Antibody substitutions at the surface of a KfrB domain

The surface covered by this antibody Fv took in the N-terminal tail of a KfrB domain-containing protein, a pair of strands with the polar turn between them, and a neighbouring patch of mixed hydrophobic and charged residues. All structures and effects on binding described here came from computation, not experiment.

Target sequence: MVTQKLRIVVMNGQKIIQALVNNEWETTGTIKKAEEGIKPGIYNIYLAKIPEDKKQYEGKILYVDKENEVFYQQTGKDFIVHRLNMVNGKPVAGNDVVVEYDGEKANIAQNDSLKKKRVLKI

Starting heavy and light chains: VH: QVQLVQSGAEVKKPGASVKLSCKASGYTSTFYYIHWVRQAPGQSLEWLGWINMNTGKTQYSQKFQDRVTITRDTSARTSYMELSSLRSGDTAVYFCARWVVVPLIDGTDYWGKGTLVTVSS VL: DIQMTQSPDSLAVSLGERATINCKSSQSLVNKDDGKNYLAWYQQKPGQPPKVLIYWGSTRASGVPDRFSASGSGTDFTLTISSLQAADVAVYYCHQGYSKQETFGQGTKVEIK

Numbering is sequential along each chain and follows no antibody scheme. Binder residues are marked heavy or light. Each mutant was compared with the parent, meaning the best design up to that point.

The first mutant carried heavy Y33S: a far worse binder in the prediction. In the parent, this CDR-H1 tyrosine rested against target Gln4 and Val21. Serine kept a hydroxyl but gave up the ring that had offered them a broad packing surface. The mutant could not be placed reliably on the target, so lost packing was only a plausible explanation.

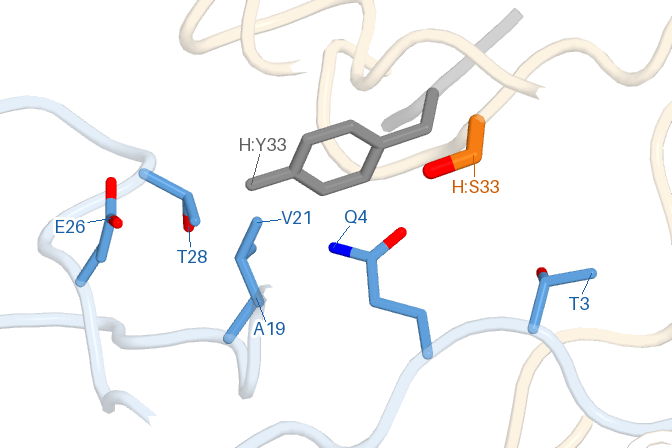
Heavy Y33S near target Gln4, Val21 and Thr28, with the old side chain in gray, the new one in orange and target residues in blue. In every panel, a dashed line is a polar contact in that particular model; the discussion ignores those that don't recur across predictions.

When the binder carried heavy W99G, its predicted affinity held roughly steady. The CDR-H3 tryptophan had packed against target Met1, whereas glycine only grazed target Met1, Val2 and Gln4. Heavy Ile105 also lost its contact with target Arg83. The contacts did not explain why removing so large a side chain cost so little. The parent was retained.

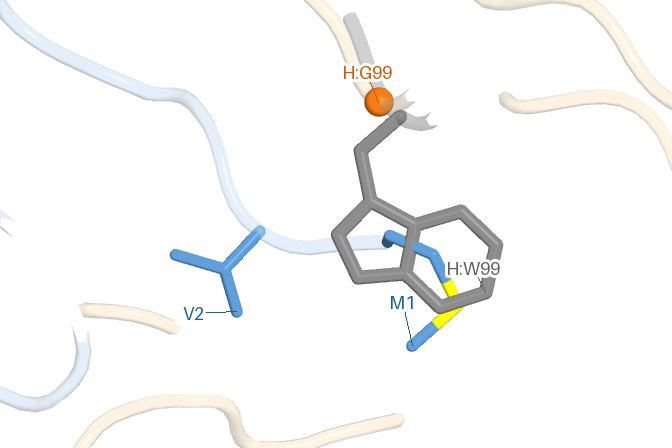
Heavy W99G beside target Met1 and Val2.

Light E102K rendered the modelled binder far less potent at binding the target. The glutamate, in CDR-L3, had formed a hydrogen bond with target Asn22, and no dependable structure of the complex emerged with lysine. A carboxylate can accept a hydrogen bond from an asparagine amide, but a charged lysine cannot. The missing acceptor, the reversed charge or both may have been responsible.

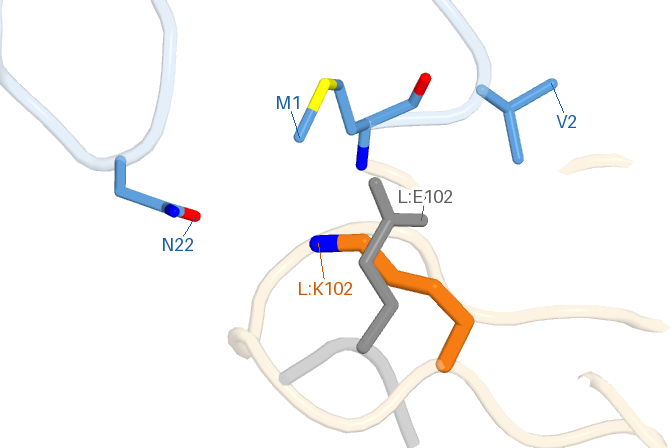
Light E102K with target Met1, Val2 and Asn22.

As far as predicted binding went, heavy Y33T was severely detrimental. The tyrosine that had covered target Gln4 and Val21 was again removed, and again the binder's placement was uncertain. Threonine has a methyl group that serine lacks, but this was apparently no substitute for the reach of an aromatic ring.

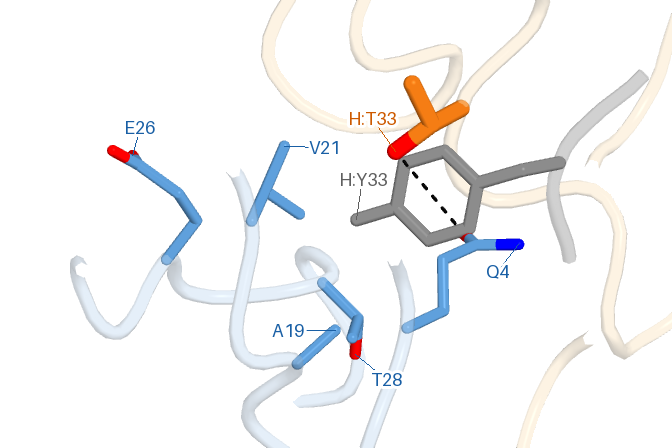
Heavy Y33T among target Gln4, Ala19 and Val21.

Next came light K36M: a better binder, as computed. This CDR-L1 lysine had no consistent contact with the target, and methionine merely brushed target Lys5. Elsewhere, light Asp33 gained a hydrogen bond to target Trp25, while heavy Thr55 lost its packing against target Thr28 and heavy Pro103 came away from target Tyr46 and Tyr72. Removing a positive charge near target Lys5 may have eased repulsion and helped the loop settle. This mutant became the parent.

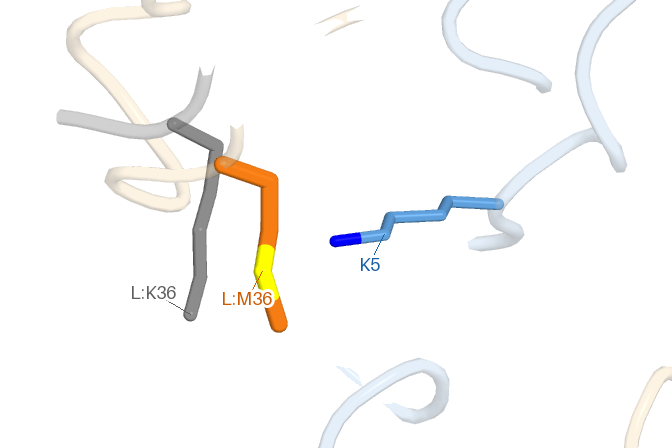
Light K36M next to target Lys5.

With light Y38D added, the binder's predicted affinity rose. The CDR-L1 tyrosine had lain against target Val2, while aspartate made only glancing contact with target Met1. Heavy Tyr32 now packed against target Leu6, and heavy Lys57 against target Glu26. Light Asp34 gained a hydrogen bond to target Tyr46 and lost its packing against target Lys5, though their salt bridge remained. A small acidic residue may have suited the positive charges of the target's amino terminus and Lys5. The substitution was carried forward with light K36M in the new parent.

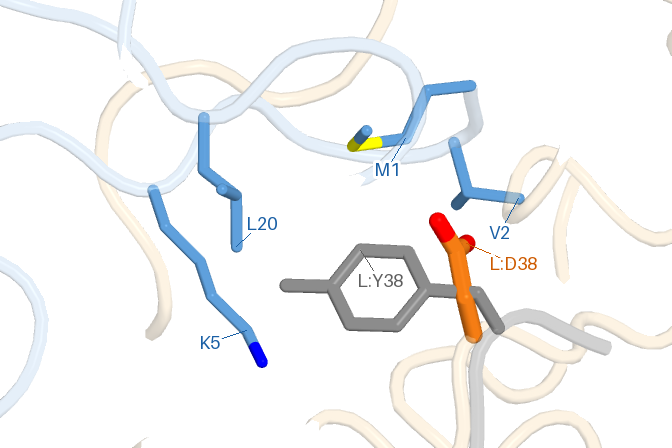
Light Y38D with target Met1, Val2, Lys5 and Leu20.

Heavy D109E left the binder less potent at binding the target in the model. Neither acid at this CDR-H3 position touched the target consistently. Heavy Arg98 gained a salt bridge to target Glu67, and heavy Val101 gained packing against target Gln4, so the contacts did not account for the decline. The extra methylene might have disturbed the loop's own conformation.

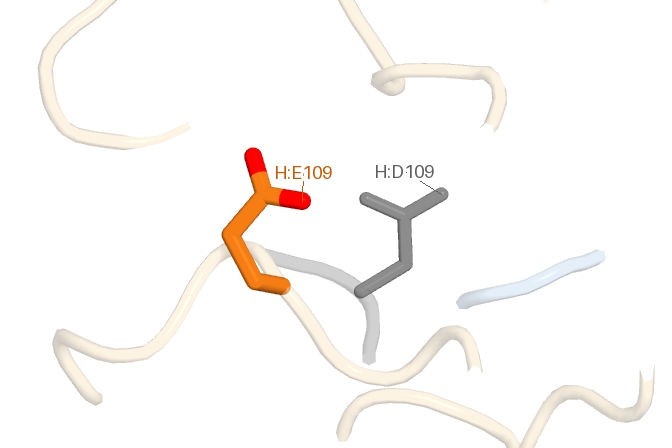
Heavy D109E, with the old binder laid onto the new pose and no target residue near enough to draw.

For computed binding, light W56F was detrimental. In CDR-L2, phenylalanine met target Thr3 and Lys5, as tryptophan had, but other contacts shifted. Heavy Val101 gained packing against target Gln4. Heavy Val102 formed a backbone hydrogen bond with that glutamine and traded contact with target Asn68 for target Lys5. Heavy Leu104 parted from target Ile50, and light His95 stopped packing against target Met1. The larger indole may therefore have helped set how both chains sat on the target.

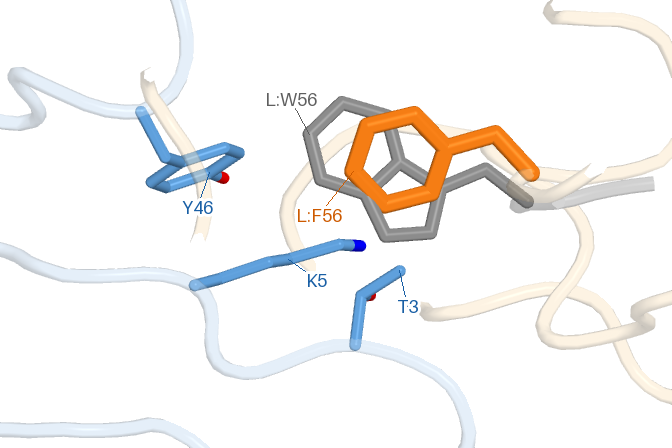
Light W56F near target Thr3, Lys5 and Tyr46.

Then came light D34Y: a worse predicted binder. The CDR-L1 aspartate had formed a salt bridge with target Lys5 and had both hydrogen-bonded to and packed against target Tyr46. Tyrosine instead lay against target Leu20, Trp25 and Tyr46, and heavy Lys57 lost its packing against target Glu26. Broader nonpolar contact apparently did not repay the loss of a charge pair and a hydrogen bond.

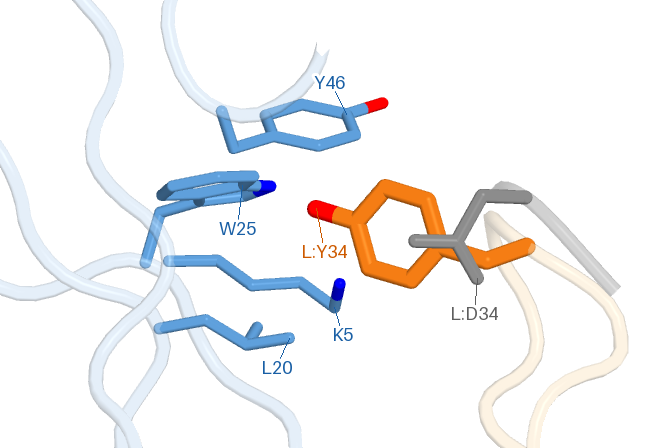
Light D34Y among target Lys5, Leu20, Trp25 and Tyr46.

When the binder carried heavy Y32H, its expected affinity fell. This CDR-H1 tyrosine had rested on target Leu6 and Thr28, whereas histidine made no lasting contact. Neighbouring heavy Phe31 picked up packing against target Thr28, but the smaller, more polar imidazole probably left the target leucine poorly covered.

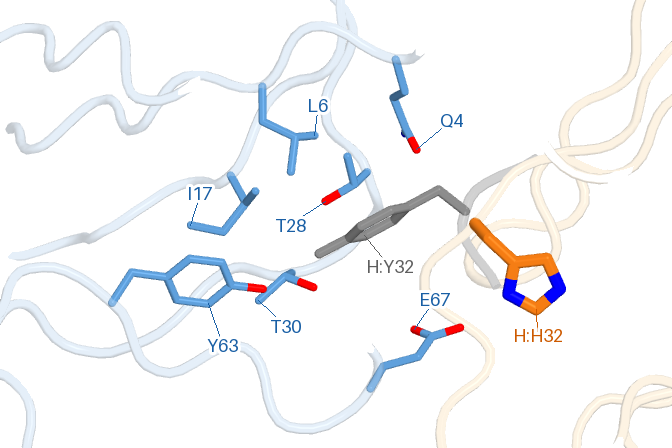
Heavy Y32H with target Leu6, Ile17, Thr28 and Tyr63.

Light D38A rendered the binder less potent in predicted binding. The aspartate's faint contact with target Met1 disappeared, and alanine put nothing in its place. Had relief from tyrosine's bulk been the whole benefit at this position, alanine should have served about as well. Aspartate's advantage over both suggested that its charge or polarity mattered.

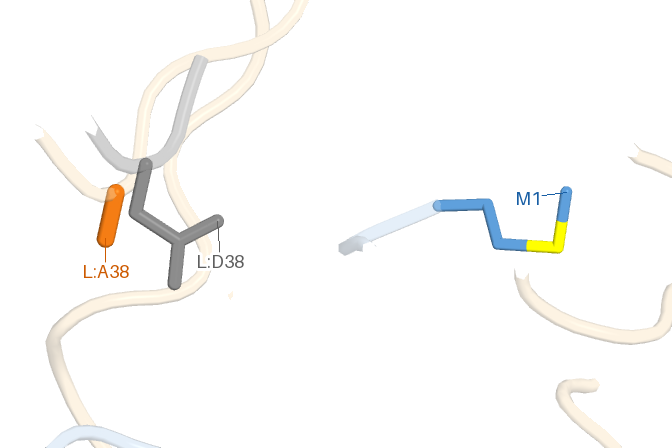
Light D38A beside target Met1.

As far as modelled binding went, heavy Y33K was strongly detrimental. Lysine still reached target Val21, as the parent's tyrosine did. Heavy Leu104 gained packing against target Ala48 and Lys49, while heavy Tyr32 lost contact with target Leu6. Touching the valine was evidently not enough, and a flexible, charged chain was probably a poor replacement for a flat ring on this nonpolar spot.

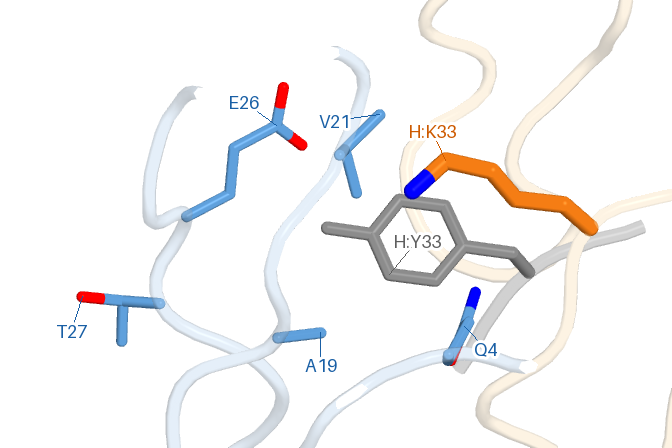
Heavy Y33K near target Gln4, Val21 and Glu26.

Another mutant carried heavy Y33Q: a worse binder by computation. Glutamine only skimmed target Gln4 and Val21, where tyrosine had packed against the valine, and heavy Tyr32 again lost contact with target Leu6. The penalty was milder than those of serine, threonine and lysine, perhaps because glutamine offered some length without a charge. The tyrosine ring may also have helped hold its neighbour in place.

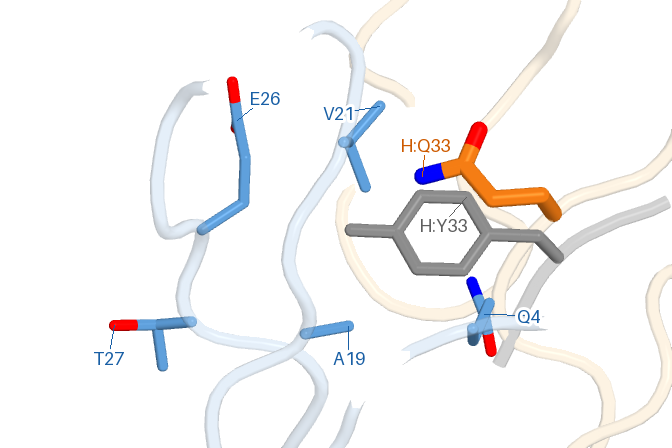
Heavy Y33Q with target Gln4, Ala19, Val21 and Thr27.

With heavy L104I in the binder, predicted affinity stayed about the same. This CDR-H3 leucine had packed against target Ile50. Isoleucine kept that contact, reached target Val81 and made a hydrogen bond through its backbone to target Arg83. Heavy Ala97 also met target Met1, light Asp38 met target Val2, and light Trp56 hydrogen-bonded to the backbone of target Thr3. The added contacts brought no clear benefit, suggesting that either hydrophobic isomer served this patch. The parent was kept.

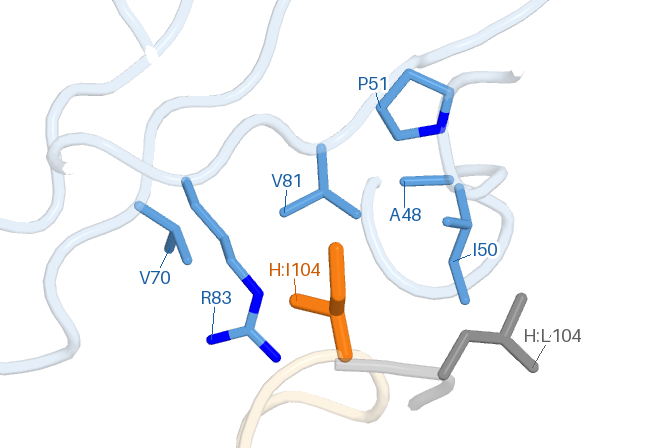
Heavy L104I among target Ile50, Val70, Val81 and Arg83.

Light Y98N made the modelled binder less potent at binding the target. The CDR-L3 tyrosine had both hydrogen-bonded to target Asn23 and packed against it, whereas asparagine scarcely reached target Asn22 and Asn23. Light Asp34 also lost its hydrogen bond to target Tyr46. New packing of heavy Tyr33, Val101 and Pro103 against target Thr28, Gln4 and Tyr46, respectively, did not compensate. Asparagine was probably too short to engage the turn as tyrosine had.

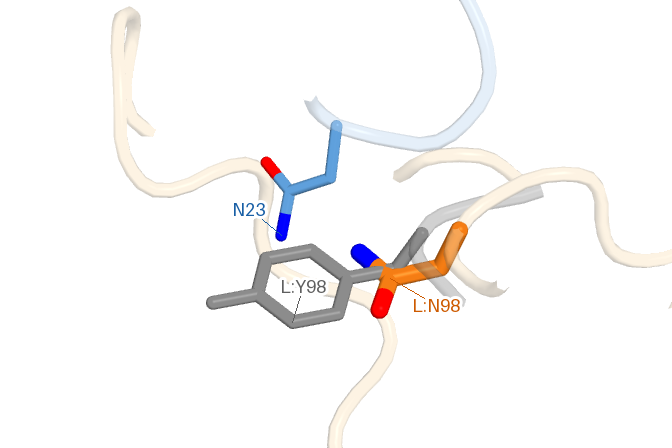
Light Y98N next to target Asn23.

The best design overall carried light K36M and light Y38D with an unchanged heavy chain, and it was predicted to bind far better than the starting antibody.

Final sequences: VH: QVQLVQSGAEVKKPGASVKLSCKASGYTSTFYYIHWVRQAPGQSLEWLGWINMNTGKTQYSQKFQDRVTITRDTSARTSYMELSSLRSGDTAVYFCARWVVVPLIDGTDYWGKGTLVTVSS VL: DIQMTQSPDSLAVSLGERATINCKSSQSLVNKDDGMNDLAWYQQKPGQPPKVLIYWGSTRASGVPDRFSASGSGTDFTLTISSLQAADVAVYYCHQGYSKQETFGQGTKVEIK

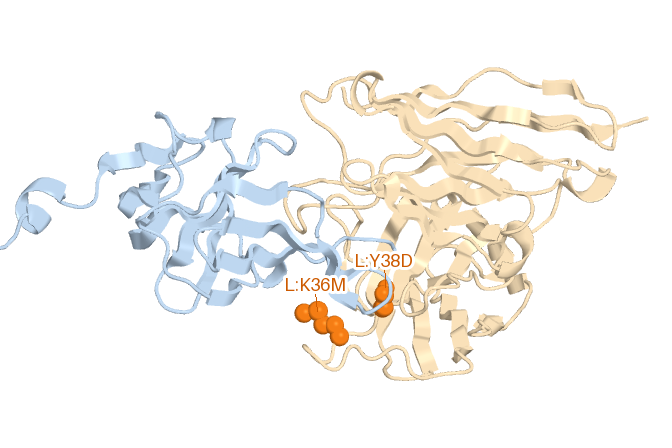
The whole final complex, with the target in pale blue, the binder in pale orange and the side chains introduced by light K36M and Y38D as orange spheres.

In this confidently modelled interface, heavy His35, heavy Trp99 and light His95 surrounded target Met1. Heavy Trp50 and the CDR-L3 loop hydrogen-bonded to target Asn22, while heavy Lys57 and light Lys100 paired with target Glu26 and Glu24, respectively. Heavy Val102, Leu104 and Ile105 covered the hydrophobic patch formed by target Ile50, Val70 and Val81. Most of these binder positions were never varied, and the tolerance of glycine at heavy 99 showed that a contact need not be essential.

Where positions were tested, the predictions favored large aromatic side chains: heavy Tyr33 against target Val21 above all, heavy Tyr32 against target Leu6, light Trp56 along the target's tail and light Tyr98 at target Asn23. They also favored an acidic light-chain surface, with Asp34 facing target Lys5 and Tyr46, Asp38 near target Met1 and Glu102 bonded to target Asn22, together with uncharged methionine rather than lysine at light 36. Leucine and isoleucine were both acceptable at heavy 104. The predictions argued against shrinking those aromatic residues, replacing those acids, putting lysine at heavy 33 or lengthening heavy Asp109, even when new contacts appeared elsewhere.